The target is an ATP-grasp domain-containing protein from a Chloroflexota bacterium, possibly just one domain of it. Its site combines hydrophobic side chains with charged and polar ones, spread over helices, strands and loops. All structures and outcomes here come from computation, and none from experiment.

Target sequence: MQAYVAGRPASAAFVADGQRSVVIGLTEQLIGRGELGGRGFAWCGNILPLTSPSGGGNAILTAVEEMVARLTRRFHLRGANGIDLVIGETPEGKAVPYLIEVNPRYTASMELVERAYELNVFSLHLAALDGHLPDFDSRERIAGPYFGKGIVYARRSVTVPQSETASWTAQGRRDVPHPGETIEAGHPVCTVLAEGASRADCWQRLLTGAEAVRHDIGDE

Starting minibinder, 90 residues: MSEELKEAKKEAKEVEKEMKKEFEKYQKKENVDVDDFKEFYMRYMDKLSPLMQKLMQGFLFDDDDEEVVEFWKKVLKDYKKMADFFKRFQ

A model of the two together, with the target as the first chain:
């Protein structure tokens, strides 16, 4: 069992060729967000890129790149991989990443990376197995724009309207349930996406999307 | 090695054996649906990766990890074989 580390939950997506690695996304993880109907440790989505309130994104990214490089050499990682992190602080207020888990696979957090950065992670995975890494620089993206993924959880048992799902897909919602489906309290309804110039703007647009979903299913 | 890690290692070897058996079926086909093979590949990664994750986490703080590294190298060779096979149908 991994020890609990206080701080901001995060994840990094990277591709590796057994010797070198390239970080393709560093995300903030949304955990137990009541605004999305999440409770406890429920994963509610993510925001890309991760913001750093105390030291700038470059320092955190550099530390994550070094961590990933060490893992790649130790385990001879190849292809697409992820790591789960917690961003903690020193007493002096410096942001420090702590490794929680290594995920040698495509992860749910990578969906946002693919959409936001218009990447094909499976293609990058295959290329990396062949020793070819992308010409991708995460530093170019640490100041935004921001992209968000929010899983909207039902607060009570609801039934999806019989006539609504085509319009949900047209609005850009993902993981859309079948018309007439009953969704139990605490279960996912669908996924909303957002983009903003700032983290705050992106977050607010995620909440607006979630409120629209709740209105449409009567779970306000 | 703890009993939890021994169980994970055993299960990971069983999953790899099952994957090789299923991959052999694809290798016998004259034509392979690209999307179907991609889904097979991703399902295998989804089944195996949590087990390998547990094994990697179990030795992050342990010096004696050579057996897990060697098994992971075998998994990566299998990934490479499947990737090379996939390219023949691109």
């Amino acid at each position: 069992m991994q020890a609990y580390v206080a701080g901001r939950p995060a994840s990094a997506a990277f591709v590796a060729d057994g010797q070198r690695s390239v970080v393709i996304g560093l995300t903030e993880q949304l955990i137990g967000r009541g605004e999305l109907g999440g409770r406890g440790f429920a994963w509610c989505g993510n925001i890309l890129p991760l913001t750093s309130p105390s030291g700038g994104g470059n320092a955190i990214l550099t530390a994550v790149e070094e961590m990933v490089a060490r893992l790649t050499r130790r385990f001879h990682l190849r292809g697409a991989n992820g790591i789960d992190l917690v961003i903690g602080e020193t007493p002096e207020g410096k942001a420090v990443p702590y490794l929680i888990e290594v995920n040698p696979r495509y992860t749910a957090s990578m969906e946002l990376v693919e959409r936001a950065y218009e990447l094909n992670v499976f293609s990058l995975h295959l290329a990396a197995l062949d020793g070819h890494l992308p010409d991708f620089d995460s530093r170019e993206r640490i100041a935004g724009p921001y992209f968000g993924k929010g899983i909207v959880y039902a607060r009570r048992s609801v039934t999806v309207p019989q006539s609504e799902t085509a319009s949900w897909t047209a609005q850009g919602r993902r993981d859309v349930p079948h018309p007439g489906e009953t969704i139990e309290a605490g279960h996912p309804v669908c996924t909303v996406l957002a983009e903003g110039a700032s983290r705050a703007d992106c977050w607010q647009r995620l909440l607006t999307g979630a409120e629209a979903v709740r209105h449409d299913i009567g779970d306000e | 090695m703890s009993e939890e890690l021994k169980e994970a290692k055993k299960e990971a070897k069983e999953v790899e054996k099952e994957m090789k058996k299923e991959f052999e079926k694809y290798q016998k086909k004259e034509n392979v649906d690209v999307d179907d093979f991609k889904e097979f590949y991703m399902r295998y990664m989804d089944k195996l990766s949590p087990l390998m994750q547990k094994l990697m986490q179990g030795f992050l703080f342990d010096d004696d990890d050579e057996e897990v590294v060697e098994f992971w190298k075998k998994v990566l060779k299998d990934y490479k074989k499947m990737a090379d096979f996939f390219k023949r149908f691109q």

The binder's second and third helices face the target's helical residues R74, F75, F122, H125, L126, L129 and D130, its strand around L99–N103, and its loop residues H76–R78 and P104–Y106. Substitutions are always in the binder. Each design is compared with the reference, the best design so far, and its substitutions are kept only if it becomes the new reference.

What does S49→G do in the second helix?

Prediction: Affinity increases greatly, and this becomes the reference. Serine rested against target R105, whereas glycine only grazes P104 and R105. Removing the side chain probably lets the helix settle closer: binder P50 and Q53 now reach R105, and M56 reaches target L77.

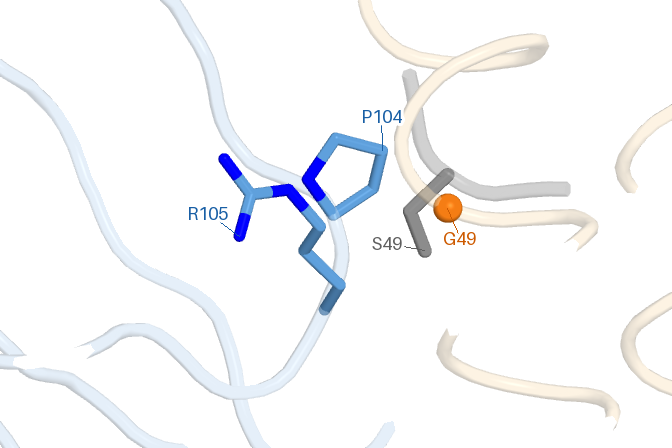
S49→G beside target P104 and R105, with the old side chain gray, the new one orange and target residues blue. The close-ups each come from a single predicted structure, whose polar contacts are dashed; the text counts only contacts that most of the models share.

What about M45→T with L60→E?

Prediction: The effect is strongly negative, with no reliable placement of the binder. M45 lay against target Y106 and H125, and L60 against F75 and L99. Shortening one hydrophobic side chain and charging the other could each be costly.

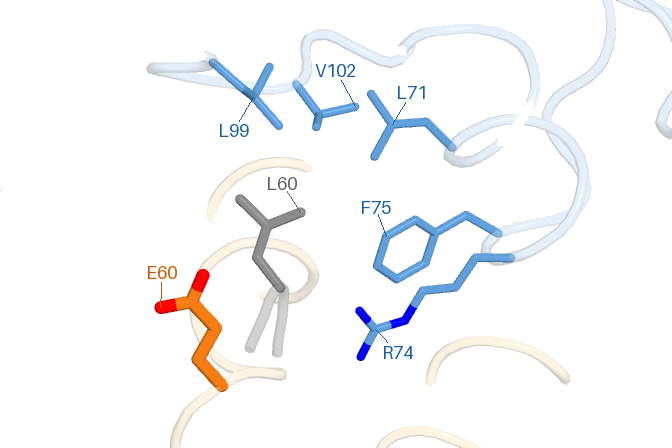
L60→E laid onto the earlier pose, near target L71, R74, F75, L99 and V102.

How do M52→I, D65→Q and L76→D fare?

Prediction: Affinity is lower. I52 gains contact with target P104 and D76 forms a salt bridge with R78, but Q65 gives up the bridge to R74. Binder Q53 also loses its hydrogen bonds to N103 and R105, so the losses seem to outweigh the gains.

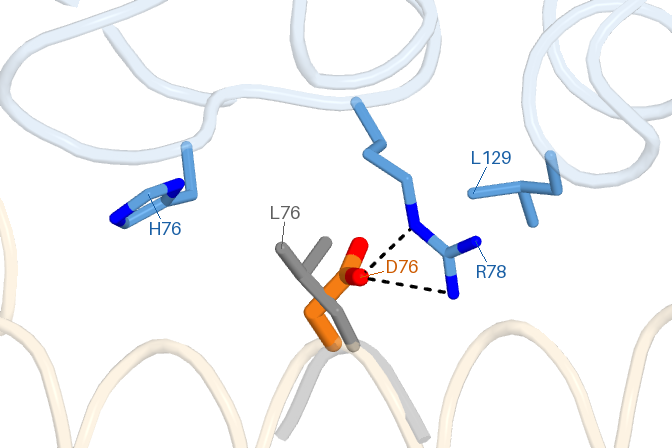
L76→D among target H76, R78 and L129.

What follows from Q53→Y, M56→I and D84→Q?

Prediction: This is a much poorer binder, and its position is uncertain. Q53 hydrogen-bonded to target E101, N103 and R105, while M56 fitted against F75, L77 and P104. A bulky ring and a branched side chain may suit those spaces badly, masking any benefit of removing D84's charge near target D130.

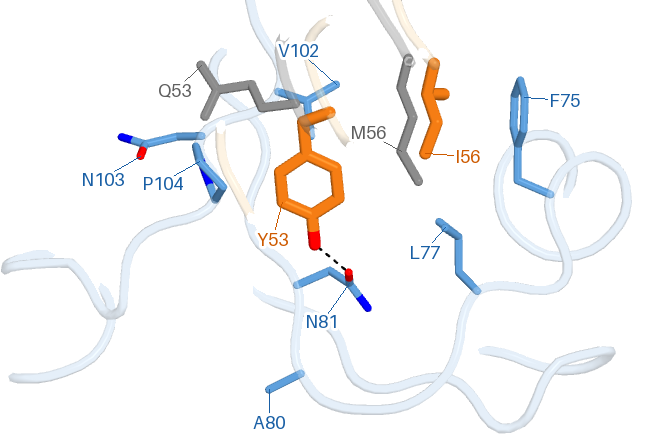
Q53→Y and M56→I near target F75, L77 and V102–P104.

What happens with K38→R, D63→E and F86→Q?

Prediction: Affinity decreases sharply. R38 keeps lysine's contact with target F122, and position 63 loses only a faint touch on R74. The likeliest cause is polar Q86, which hardly reaches the F122 and L126 surface that phenylalanine covered.

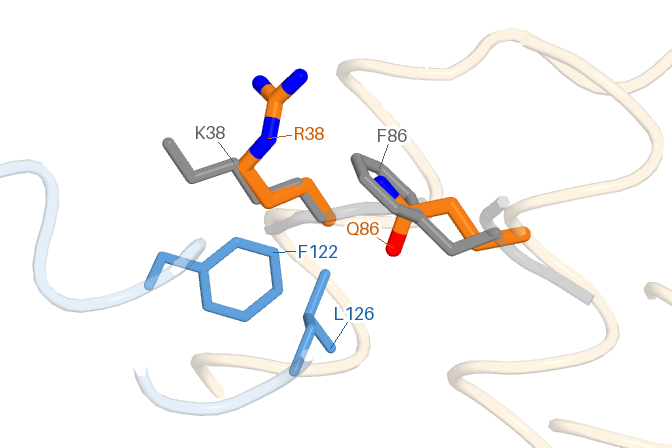
F86→Q and K38→R beside target F122 and L126.

How does L60→V do alongside D63→A?

Prediction: The pair is very harmful. Valine still meets target F75 but no longer L99, and A63 is out of contact. The backbone hydrogen bonds from binder positions 59, 60 and 62 to R74 all disappear, suggesting that the shorter, branched valine unsettles this helix end.

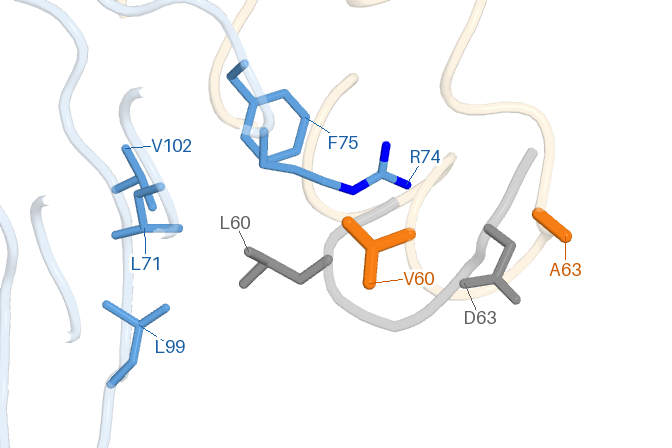
L60→V and D63→A near target L71, R74, F75, L99 and V102.

What do M42→Y, M45→W and G49→W do together?

Prediction: Affinity is far lower, and no dependable complex emerges. The methionines lay along target Y106, F122 and H125, with G49 close to P104 and R105. These large rings probably overcrowd that face.

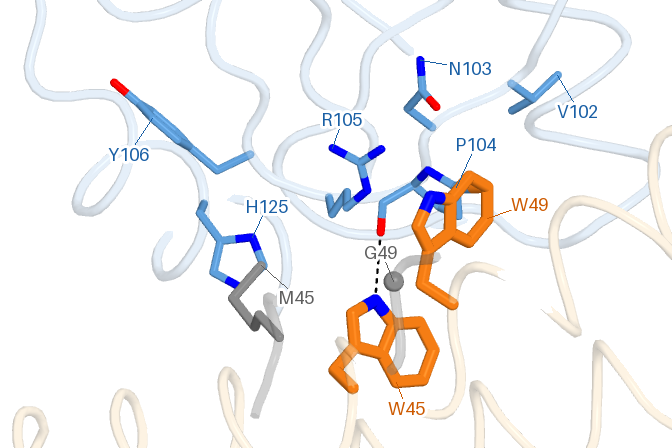
G49→W and M45→W by target V102–Y106 and H125.

What is the effect of K73→I in the third helix?

Prediction: It is strongly negative, leaving the binder without a trustworthy position. Lysine lay against target H76. A long, flexible side chain may suit that spot better, though this contact hardly explains so large a loss.

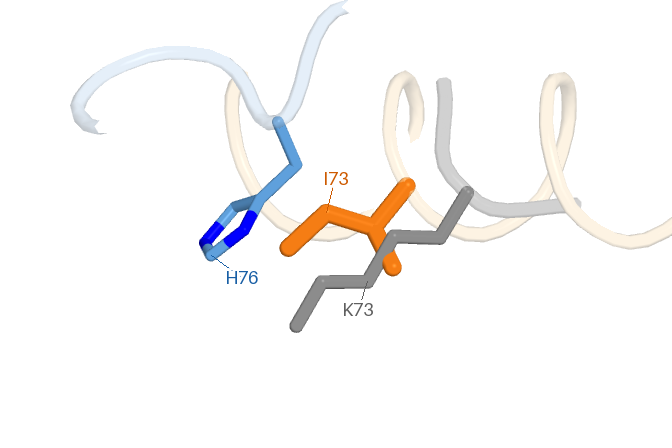
K73→I next to target H76.

What comes of D62→E, D65→E and Q90→R?

Prediction: Affinity falls a long way. Position 62 loses its backbone hydrogen bond to target R74, and 65 loses its salt bridge there. Position 90 makes no lasting contact either way. Keeping the charges evidently does not guarantee keeping the geometry.

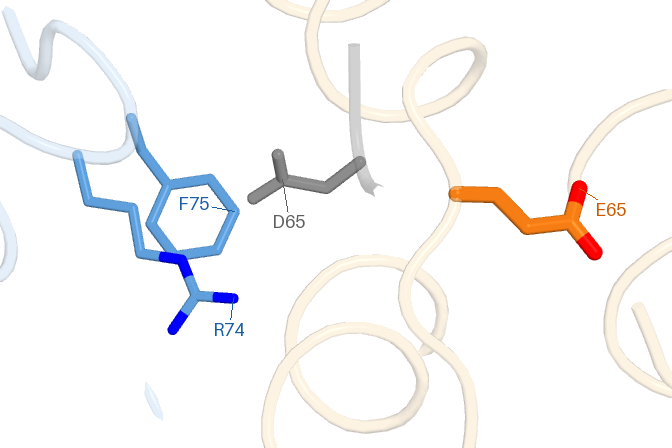
D65→E near target R74 and F75.

How does M45→Y fare with F59→D?

Prediction: This is a poorer binder. Y45 adds a hydrogen bond to the backbone of target A80, and D59 a salt bridge to R74. However, binder L60 lets go of R74 and L99, and Q53 of N103, which may cancel those gains.

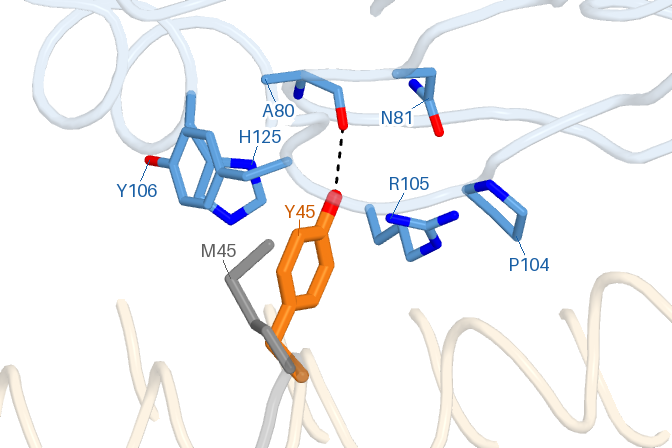
M45→Y among target A80, P104–Y106 and H125.

What about F59→Y with K80→W?

Prediction: The combination is highly harmful, and the model cannot place it with confidence. F59's backbone bonded to target R74, while K80 lay on L129 and paired with D130. Tryptophan adds bulk and cannot form that salt bridge, a plausible cause.

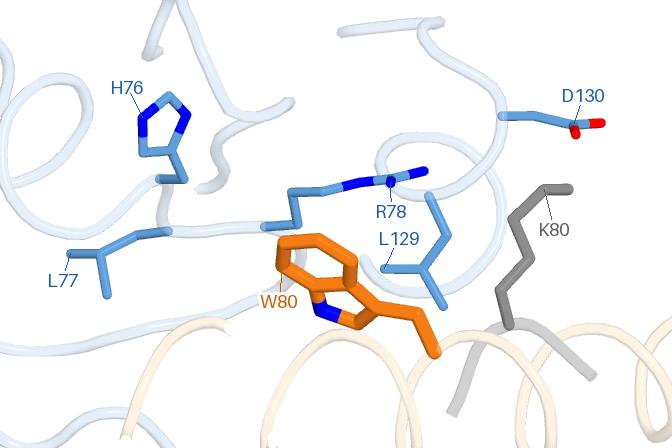
K80→W near target H76–R78, L129 and D130.

What do Q53→E, V69→E and W72→I bring?

Prediction: Affinity is much lower, with no convincing binding arrangement. Q53 bonded to target E101, N103 and R105, V69 touched F75 and H76, and W72 leaned on P104. Charging the valine and shrinking the tryptophan could weaken the third helix's hold.

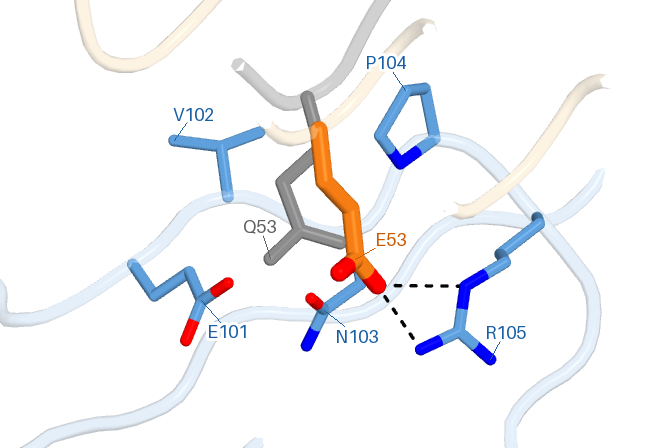
Q53→E beside target E101–R105.

And Q53→E paired with G58→A?

Prediction: Affinity is higher, and both substitutions enter the reference. E53 keeps the hydrogen bond to target N103 and forms a salt bridge with R105, apparently offsetting its proximity to negative E101 and the loss of binder D65's bridge to R74. A58, away from the target, may stabilize the helix, so the credit cannot be divided. The previous design's loss now looks more attributable to positions 69 and 72.

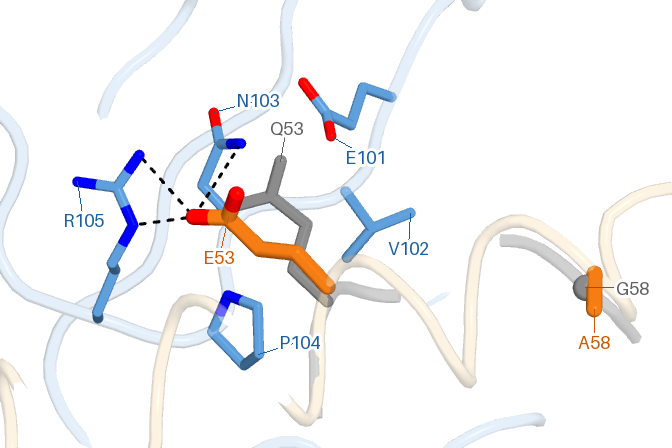
Q53→E and G58→A, shown with target E101–R105.

What happens with M45→A and F61→L?

Prediction: Affinity drops steeply. The binder shifts, with A45 meeting target P104 and R105 where methionine met H125. Binder D46 gains a salt bridge to R105, but Y41 and M42 leave F122. Position 61 has no lasting contact before or after, so the missing methionine is the likelier cause.

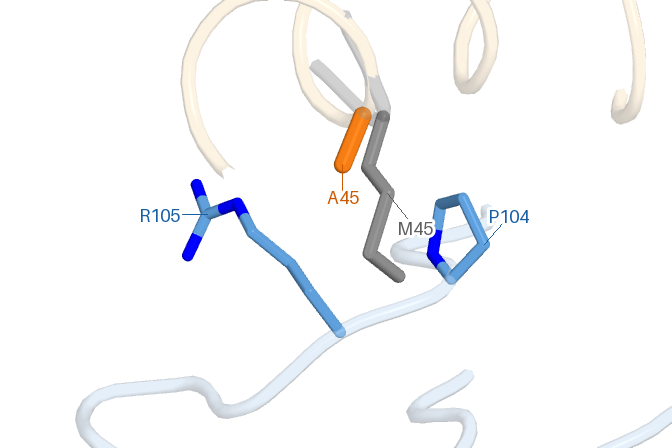
M45→A by target P104 and R105, with the old binder laid onto the new pose.

What does D62→S do at the end of the second helix?

Prediction: The effect is negative. The backbone hydrogen bond to target R74 survives, and binder D65 even regains its salt bridge. The contacts do not explain the decline, though negative charge near R74 may matter.

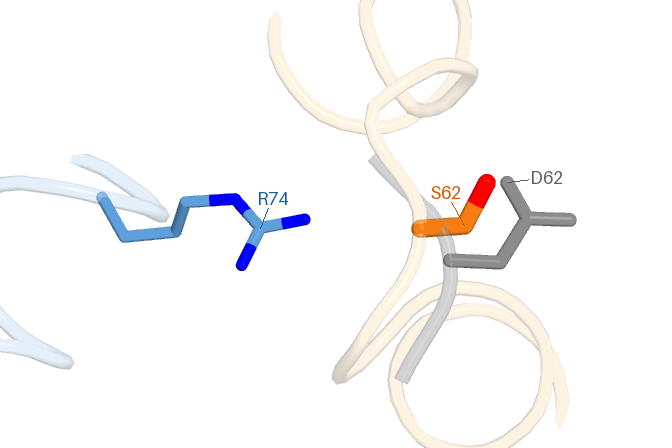
D62→S beside target R74.

And D62→E on its own?

Prediction: It is harmless, with affinity about unchanged, and the reference stays. The backbone bond to target R74 remains, although binder Y41 no longer rests on H125. This fits a preference for an acid at 62 and casts suspicion on D65→E in the earlier combination, albeit on a different reference.

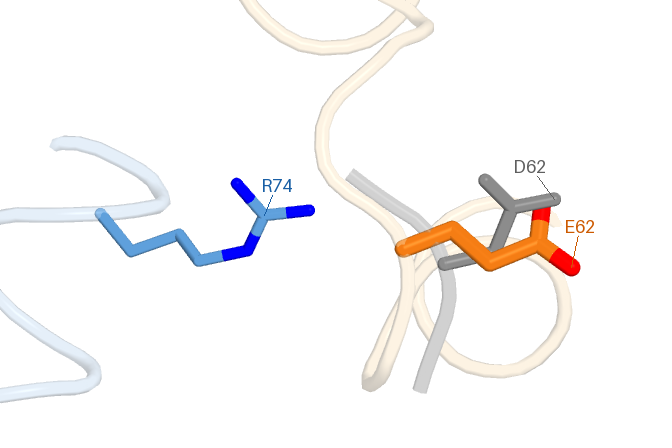
D62→E beside target R74.

How do D84→G, F86→V and K87→V fare in the third helix?

Prediction: They make a far poorer binder. G84 removes a like charge near target D130, but both K87's and K80's salt bridges to D130 vanish. V86 leaves F122 and only brushes L126. Glycine and valine may also weaken the helix.

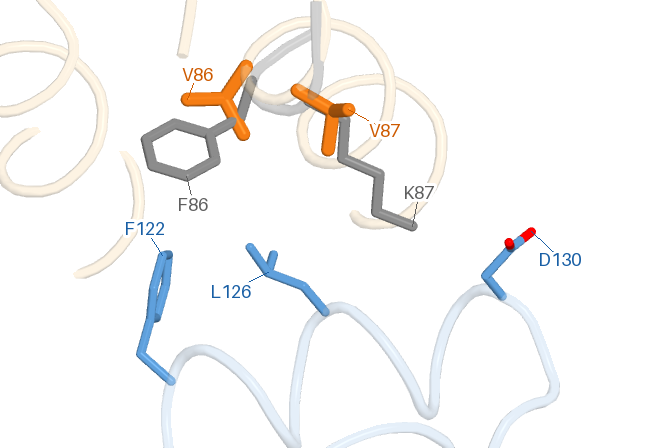
F86→V and K87→V near target F122, L126 and D130.

What results from Q57→K, F59→N and L76→Q?

Prediction: Affinity increases, and all three are kept. K57 gives up glutamine's hydrogen bond to the backbone of target I100. N59 adds a side-chain hydrogen bond to R74 and touches F75. Q76 bonds to the backbone of H76 and R78, where leucine could only rest against them. Binder L60 meanwhile trades L99 and its bond to R74 for L71. The new hydrogen bonds plausibly drive the gain, though no substitution is isolated.

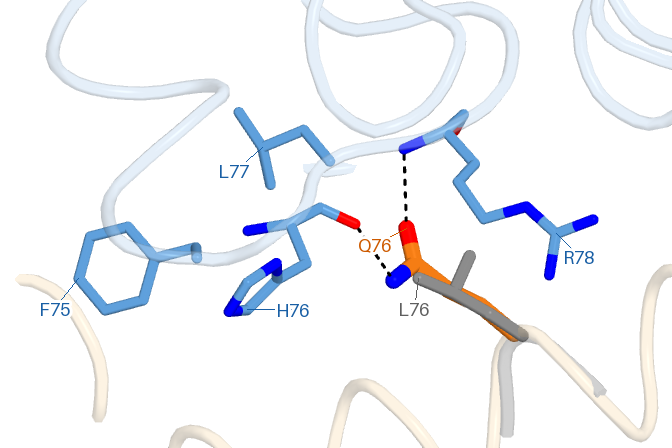
L76→Q against target F75–R78.

This design is the best overall, with far higher predicted affinity than the start and a confidently modelled interface. It carries S49→G, Q53→E, Q57→K, G58→A, F59→N and L76→Q.

Final sequence: MSEELKEAKKEAKEVEKEMKKEFEKYQKKENVDVDDFKEFYMRYMDKLGPLMEKLMKANLFDDDDEEVVEFWKKVQKDYKKMADFFKRFQ

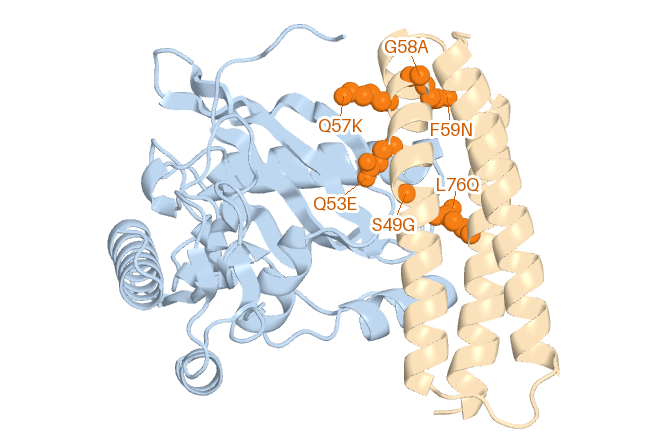
The final complex, with the target pale blue, the binder pale orange and the changed side chains as orange spheres.

The predictions favor a binder that covers this target's hydrophobic patches with well-sized side chains: Y41, M42, M45 and F86 over target Y106, F122, H125 and L126, and M56, L60, V69 and W72 around target F75 and P104. Glycine at 49, leaving room by target R105, is the only gain shown in isolation.

Polar partners are favored around these patches: E53 for target N103 and R105, N59 and an acid at 62 near R74, Q76 for the H76–R78 backbone, and K80 and K87 for D130. Lysine is also preferred to isoleucine at binder position 73.

The predictions argue against crowding position 49, shrinking or charging the hydrophobic anchors, and adding salt bridges at the expense of neighboring contacts. Most of these warnings come from combined substitutions, so they are less certain for any single position.